Mutating a nanobody against a dCTP pyrophosphatase

The target was a dCTP pyrophosphatase from Planctomycetota: MLRELFEKQAELNKRVGFDADKVRENMDLKESGEWLNNYLAAMSSEIEELRDCTYWKHWCKEAREGRRFEIHDLQNARVEVTDMLFFWISLCHCLGLTADDVYNLYQQKLGVNHSRQDNNYSMSEKTEDDNKTVNL

The starting nanobody, numbered sequentially along its chain: EVQLVESGGGLVQAGGSLRLSCAASGSTISKKWVGWYRQAPGKQRVVVASIGLFDFTYYSNSVKGRFTISRDNAKNTVYLQMNSLKPEDTAVYYCWLLLKPPPFYWGQGTQVTVSS

A model of the two together, with the target as the first chain:
């Protein structure tokens, strides 16, 4: 599911001049950093659009009436938070990350990377002279 | 309703200059990603230049050093200053505004023709 979203976003981003495949093949840190900052600006705009779906401004009528922070446009708020995913995936592409890379990093941050620990543990219990000499 | 109206195209000799304008209505251009495509006859649309929230600019290699993108937030207008024009720059130029993916295109574009 996440892989498909990454692929669709990569196709969309080519329309504005960004090519994620080129980044993964040979990243230019300055050029990728320039694109990263463009997508960060877009993400920042989405965050503000989401805030504006609430009565966050203390000076507005509804906030003064005791409704401060109430979500006044739930339909739009749901759309705005979903739109952040488009720009978040674009940030990942700027850094050469695939959906699988992000999944693995997320699991490492949670401390639930059991497959890596299990492999390391299994490899230390199994010597390199085990029946996996086919690697070669 | 978001609308974008391009203007400033025309016929110019090689080595000349033109300034394209894109007037936006229905949305502000401030704090938004805006830019220009061009499409030569029988070719795909290609990105020419863009300007983002922190005034980050991008230029395609074919125009870098010759073209300058800018915006006037008070007039809600994006500009493309095109210097040292070449016959290869002949195309219809479209402005775009990124509100939500994909970018929105408004209007018909403006023709630029560079004669040798």
């Amino acid at each position: 599911m996440l892989r498909e979203l990454f692929e669709k976003q990569a196709e969309l981003n080519k329309r504005v001049g960004f090519d994620a495949d080129k980044v993964r093949e040979n990243m230019d840190l300055k050029e990728s950093g320039e694109w990263l900052n463009n997508y960060l600006a877009a993400m920042s705009s989405e965050i503000e659009e989401l805030r504006d779906c609430t009565y966050w401004k203390h000076w507005c009528k509804e906030a003064r009436e005791g409704r401060r922070f109430e979500i006044h446009d739930l339909q739009n708020a749901r759309v705005e938070v979903t739109d952040m995913l488009f720009f978040w995936i674009s940030l990942c592409h700027c850094l050469g990350l695939t959906a699988d890379d992000v999944y693995n990093l997320y699991q490492q941050k949670l401390g639930v990377n059991h497959s890596r620990q299990d492999n390391n543990y299994s490899m230390s219990e199994k010597t390199e002279d085990d029946n996996k000499t086919v690697n070669l | 309703e978001v609308q974008l109206v391009e203007s400033g195209g025309g016929l110019v000799q090689a080595g000349g200059s033109l300034r394209l304008s894109c007037a936006a209505s229905g949305s502000t251009i401030s704090k938004k990603w805006v830019g220009w495509y061009r499409q030569a006859p029988g070719k795909q649309r290609v990105v020419v230049a863009s300007i983002g929230l922190f005034d980050f600019t991008y230029y395609s290699n074919s125009v870098k050093g010759r073209f300058t993108i800018s915006r006037d937030n008070a007039k809600n207008t994006v500009y493309l200053q095109m210097n040292s024009l070449k016959p290869e720059d002949t195309a219809v130029y479209y402005c775009w505004l990124l509100l939500k993916p994909p970018p929105f295109y408004w209007g018909q574009g403006t023709q630029v023709t560079v004669s040798s």

All structures and binding outcomes here are computed predictions, not measurements.

Round 1. F56D+P101A changed CDR2 and CDR3 of the starting nanobody, which had no reliable placement on the target, so neither old residue had known partners. The mutant underperformed the start in silico and was dropped. It could not be placed either, leaving no contacts to explain the difference.

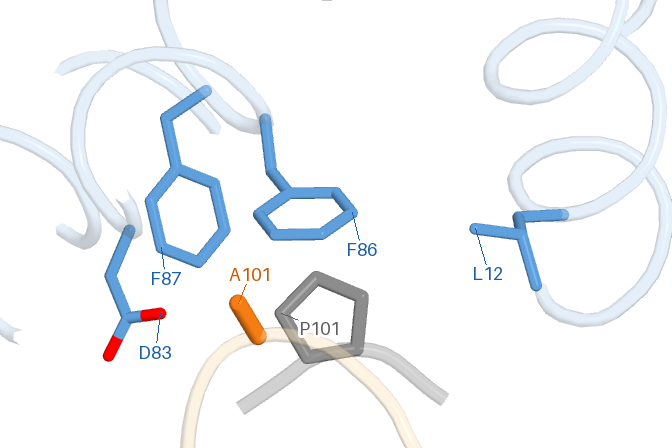
P101A near target L12, D83, F86 and F87, with the old side chain gray, the new one orange and target residues blue. Only one of the repeated predictions is pictured each time, with dashes for its possible hydrogen bonds; the description keeps to bonds found in a majority of the models.

Round 2. F54I+Y58W+P102D altered the same loops of the undocked starting design. This combination outperformed it in silico and became the baseline. A defined interface appeared: I54 lay against target N37 and N38, W58 covered target G17 and W35, and D102 formed a salt bridge with target R15. The larger ring and the complementary charge were both plausible anchors, but their contributions could not be separated.

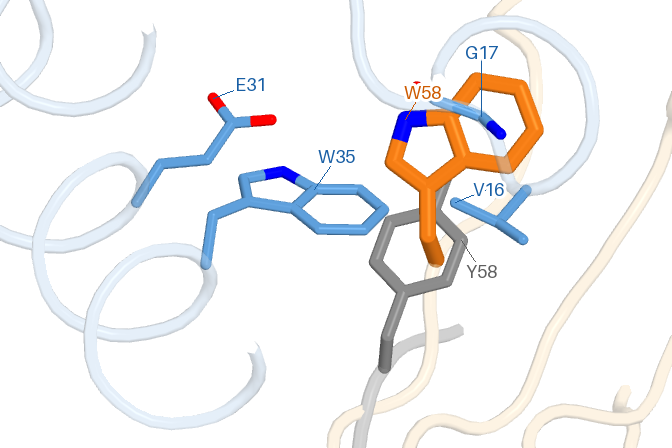
Y58W with target V16, G17, E31 and W35.

Round 3. I54F+W58F+K100G replaced the residues resting on target N37 and N38 (I54) and on G17 and W35 (W58), plus a lysine paired with target E46 and E49. In silico it underperformed the baseline by a wide margin, and no dependable pose survived. Losing the indole and the salt bridges together may have removed too much support.

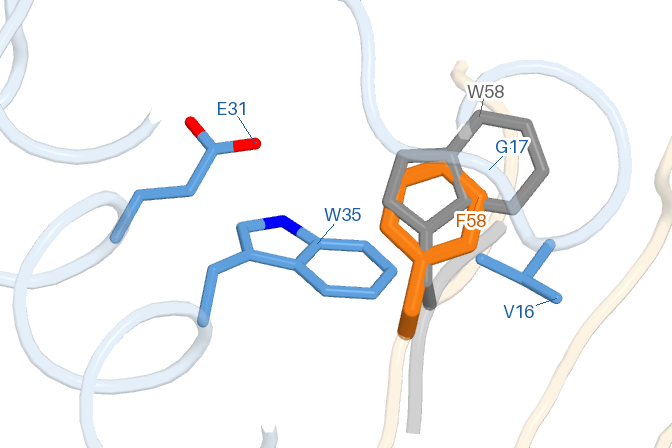
W58F beside target V16, G17, E31 and W35.

Round 4. W33F+P103V shrank a CDR1 tryptophan that touched target V16, W35, N38 and Y39, and replaced a CDR3 proline with no consistent partner. The pair outperformed the baseline in silico and was kept. F33 retained target N38 and Y39, while V103 made no lasting contact. Binder D102 gained target F86 and binder F104 reached target V16, although binder K100 let go of target E46. Either mutation might have let CDR3 settle closer to the hydrophobic surface.

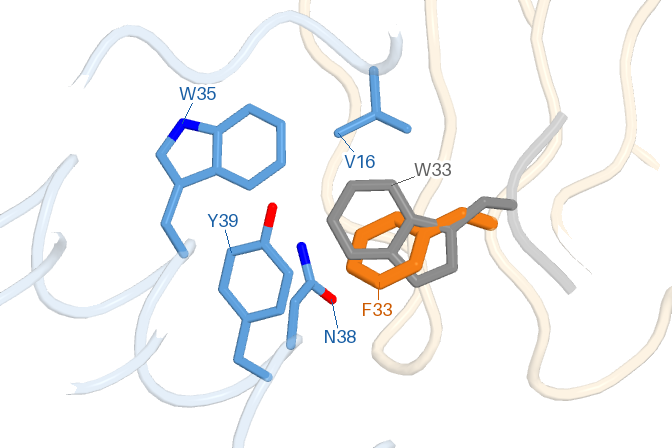
W33F among target V16, W35, N38 and Y39.

Round 5. S50H+F56I changed a CDR2 serine hydrogen-bonded to the backbone of target V16 and a phenylalanine lying on target E34 and W35. The design underperformed in silico and was set aside. H50 kept the backbone bond, touched target W35 and bonded to N38, while I56 shifted to target N37 and N38. However, hydrogen bonds from binder I54 to target N38 and from binder W58 to target G17 disappeared. The added contacts seemed to come at the expense of the existing fit.

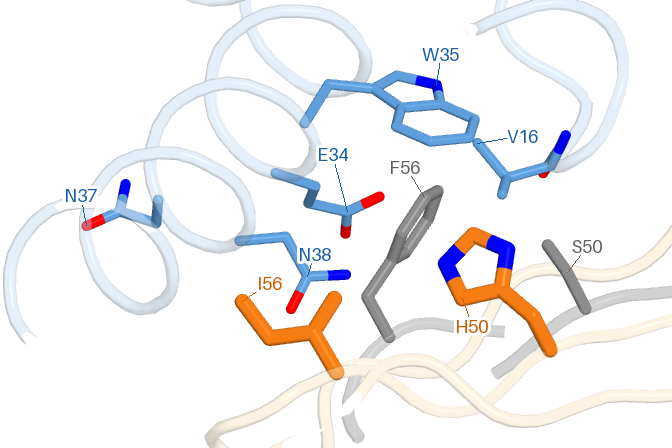
S50H and F56I with target V16, E34, W35, N37 and N38.

Round 6. F33D+L53M+W58F+F104N spanned all three loops. F33 had touched target N38 and Y39; L53 had covered target A41 and A42, with its backbone bonded to N38; W58 had met target G17 and W35; and F104 had sat against target L12, R15 and V16. The result badly underperformed in silico, with no convincing binding mode. Polar groups in place of the packed rings at 33 and 104 were a likely cost, though no mutation was isolated.

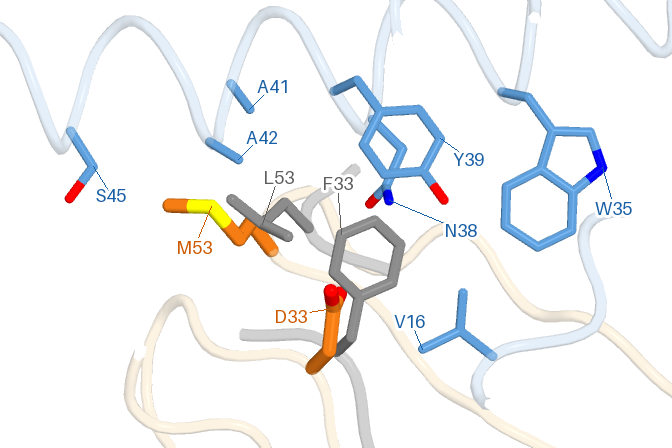
F33D and L53M near target V16, W35, N38, Y39, A41, A42 and S45.

Round 7. In F33E+G52K+I54L+F104M, the outgoing residues were F33 on target N38 and Y39, G52 grazing N38, I54 on target N37 and N38, and F104 on target L12, R15 and V16. This set also heavily underperformed the baseline in silico and lost its defined position. As in round 6, binder position 33 had become acidic and 104 had lost its ring, making those the natural suspects.

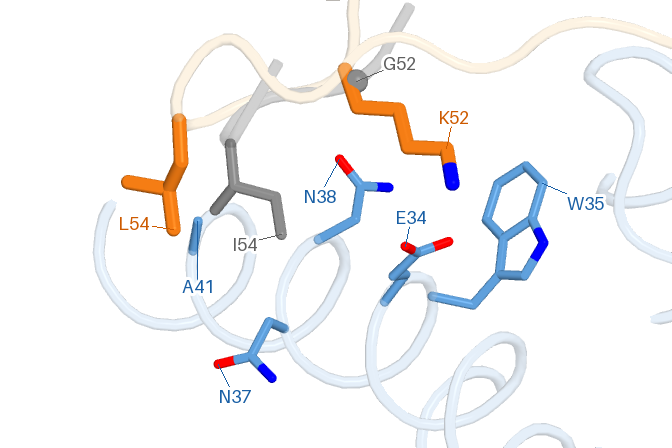
G52K and I54L near target E34, W35, N37, N38 and A41.

Round 8. F56D alone replaced the phenylalanine lying against target E34 and W35. It outperformed the baseline in silico and was carried forward. D56 hydrogen-bonded to target N38, which apparently outweighed both the lost packing and the like charge of nearby target E34. The same mutation had been part of round 1, but that design had no established interface.

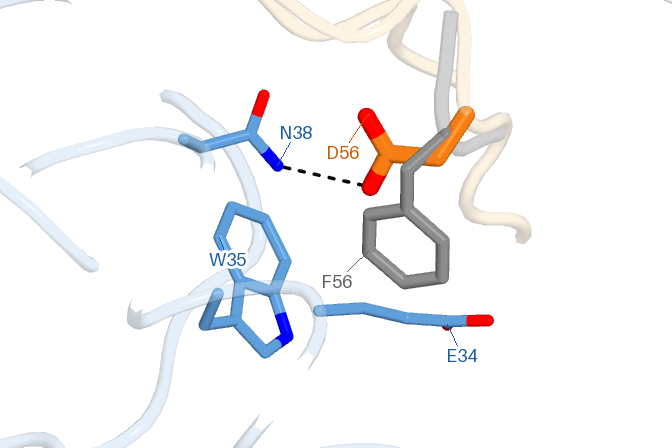
F56D with target E34, W35 and N38.

Round 9. P101A trimmed the CDR3 proline seated against target D83, F86 and F87. In silico, the alanine outperformed the proline, giving a new baseline. A101 kept the same partners, and binder K100 gained a salt bridge to target E49. Removing the ring may have let the loop adjust. Both mutations from round 1 had now helped in a docked design, suggesting that their value depended on the rest of the interface.

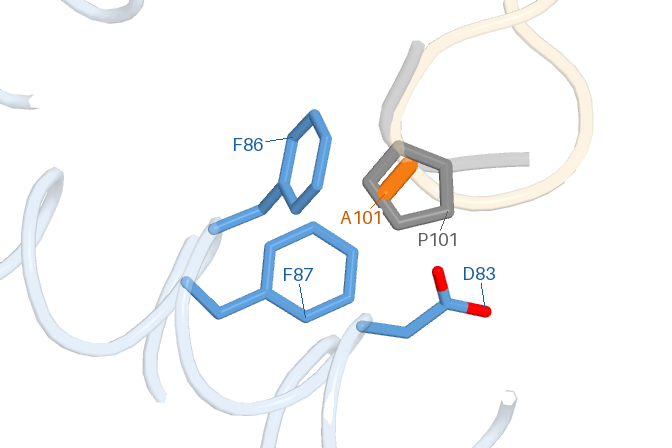
P101A against target D83, F86 and F87.

Round 10. F33Y+L53I added a hydroxyl to the ring now touching target V16, W35, N38 and Y39, and moved the branch point of the leucine on target A41 and A42. Conservative as they looked, these mutations severely underperformed in silico, and the nanobody could no longer be placed reliably. The hydroxyl may have lacked room, or beta-branching may have disturbed the backbone bond from binder position 53 to target N38.

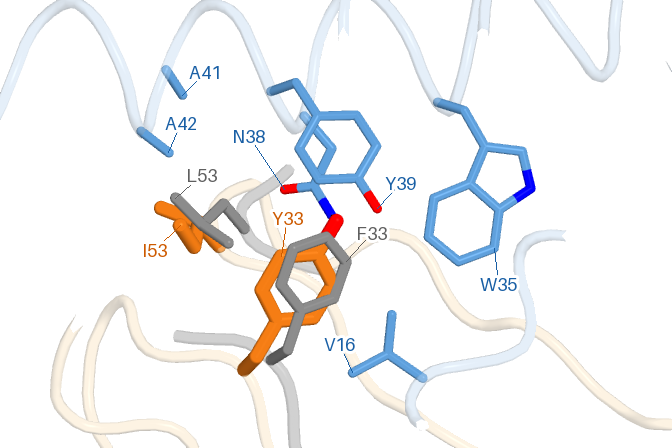
F33Y and L53I beside target V16, W35, N38, Y39, A41 and A42.

Round 11. I54N+W58N+F104L replaced the isoleucine on target N37 and N38, the tryptophan on target G17 and W35, and the phenylalanine on target L12, R15 and V16. The variant underperformed drastically in silico and had no trustworthy pose. Asparagines would offer much less nonpolar surface, and leucine lacks a flat aromatic face, so several contact patches had probably weakened at once.

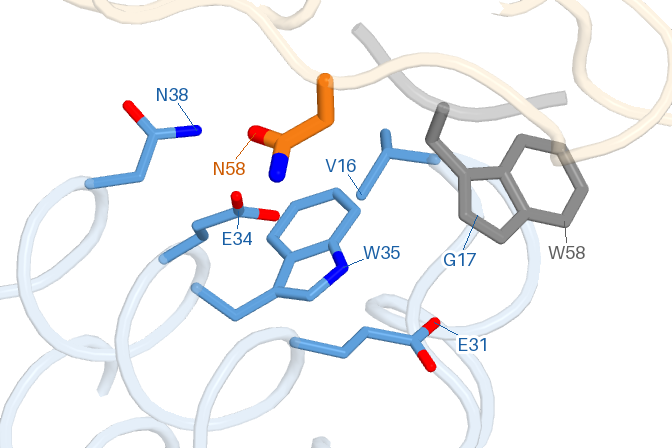
W58N with target V16, G17, E31, E34, W35 and N38.

Round 12. L53F enlarged the CDR2 residue that covered target A41 and A42 and bonded to target N38 through its backbone. It underperformed the baseline in silico and was not retained. F53 made the same contacts as leucine, while binder K100 lost its salt bridge to target E49. In this setting, the extra bulk perhaps nudged the nanobody without finding new surface.

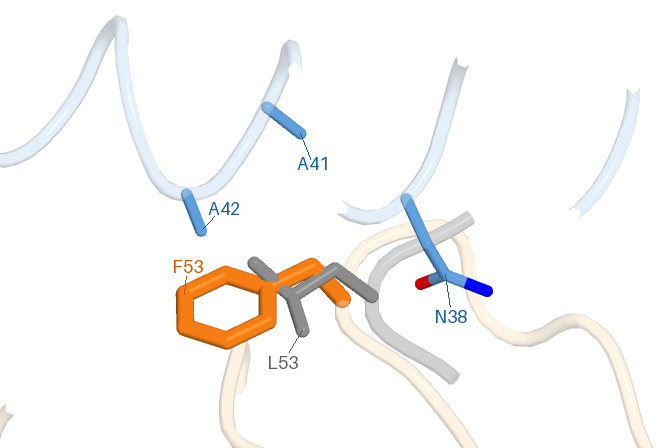
L53F against target N38, A41 and A42.

Round 13. V34A+G52R+L53F+L99V changed the glycine that only brushed target N38, the leucine on target A41 and A42, and two residues, V34 and L99, with no persistent target contact. Together they outperformed the baseline in silico and replaced it. R52 formed a salt bridge with target E34 and lay along W35 and N38, while F53 extended to target S45. A34 and V99 stayed off the target. Binder V47 gained target V16 as binder F33 left it, I54 lost target N37, and W58 lost its bond to target G17. Since L53F alone had hurt, its partners presumably compensated or made room for it. Arginine was an attractive explanation, but it was never tested alone, and lysine there had accompanied the collapse in round 7.

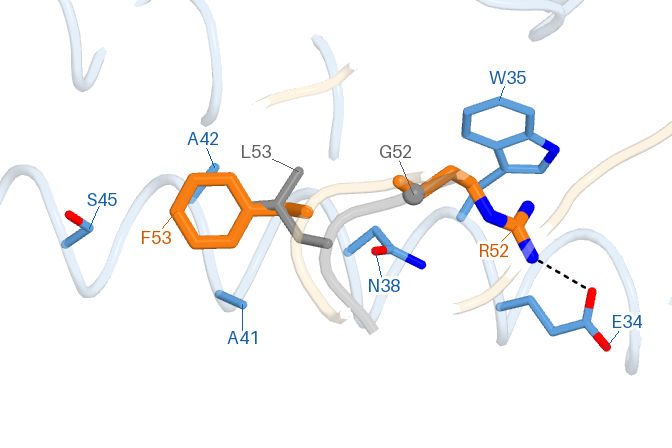
G52R and L53F with target E34, W35, N38, A41, A42 and S45.

Round 14. D102E lengthened the CDR3 aspartate resting on target F86. In silico it roughly matched the baseline, which was left in place. E102 still touched target F86 but brought its charge close to target D83, so the extra reach apparently offered no net benefit.

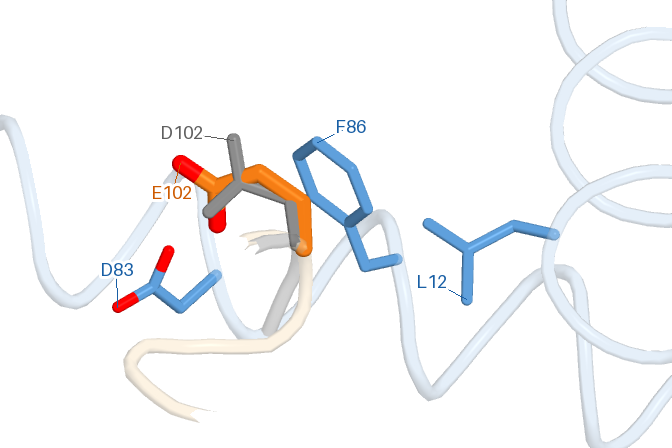
D102E near target L12, D83 and F86.

Round 15. F33L removed the ring packed against target W35, N38 and Y39. The leucine variant underperformed in silico and was discarded. L33 touched only target V16, and binder F53 moved off target A41 and S45 toward N38, Y39 and F87. That shift suggested that F33 had filled a space its neighbor otherwise leaned into.

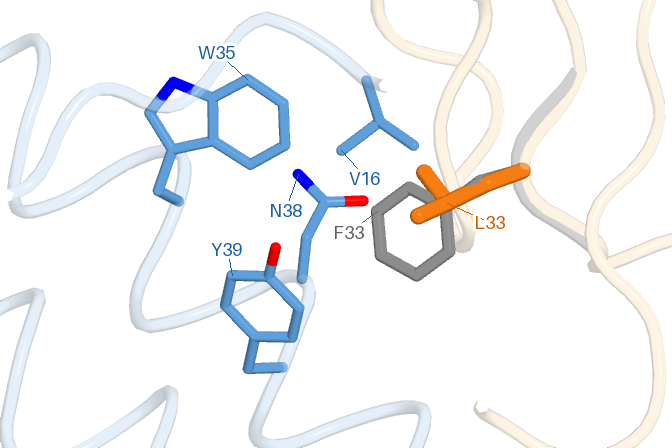
F33L among target V16, W35, N38 and Y39.

The best design was the one from round 13, which far outperformed the start in silico and had a confidently predicted interface: EVQLVESGGGLVQAGGSLRLSCAASGSTISKKFAGWYRQAPGKQRVVVASIRFIDDTWYSNSVKGRFTISRDNAKNTVYLQMNSLKPEDTAVYYCWLLVKADVFYWGQGTQVTVSS

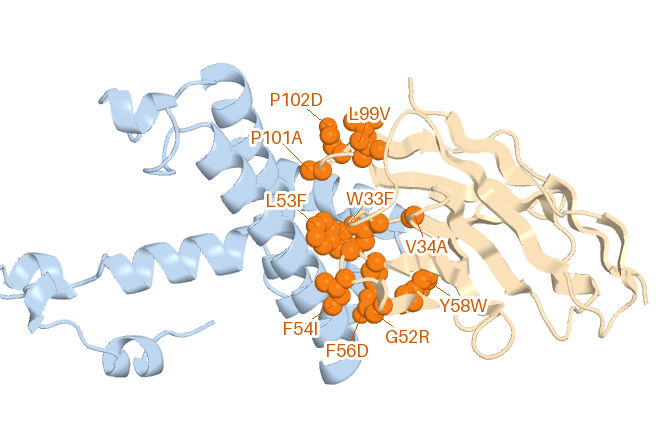
The final complex, with the target pale blue, the nanobody pale orange and side chains that differ from the start as orange spheres.

The predictions favored aromatic packing on this largely helical site, held in register by polar contacts. Binder position 33 did best with phenylalanine against target W35, N38 and Y39. Tryptophan at binder 58 covered target G17 and W35 and bonded to E31, while phenylalanine at binder 104 covered target L12, R15 and V16. Binder V47 and W96 also packed on target V16, and binder S50 bonded to its backbone.

Target N38 was the polar hub, bonding to binder D56 and the backbones of binder F53 and I54. The favored CDR2 also had arginine at 52 facing target E34, and a hydrophobe at 53 over target A41 and A42, with phenylalanine favored only alongside the other round 13 mutations. In CDR3, the predictions preferred a small alanine at 101 against target D83, F86 and F87, and accepted either aspartate or glutamate at 102.

The predictions argued against leucine at binder 33 and, less directly, against acidic or hydroxyl-bearing residues there. Every design that replaced binder W58 or F104 also lost its pose, although those mutations always came with others.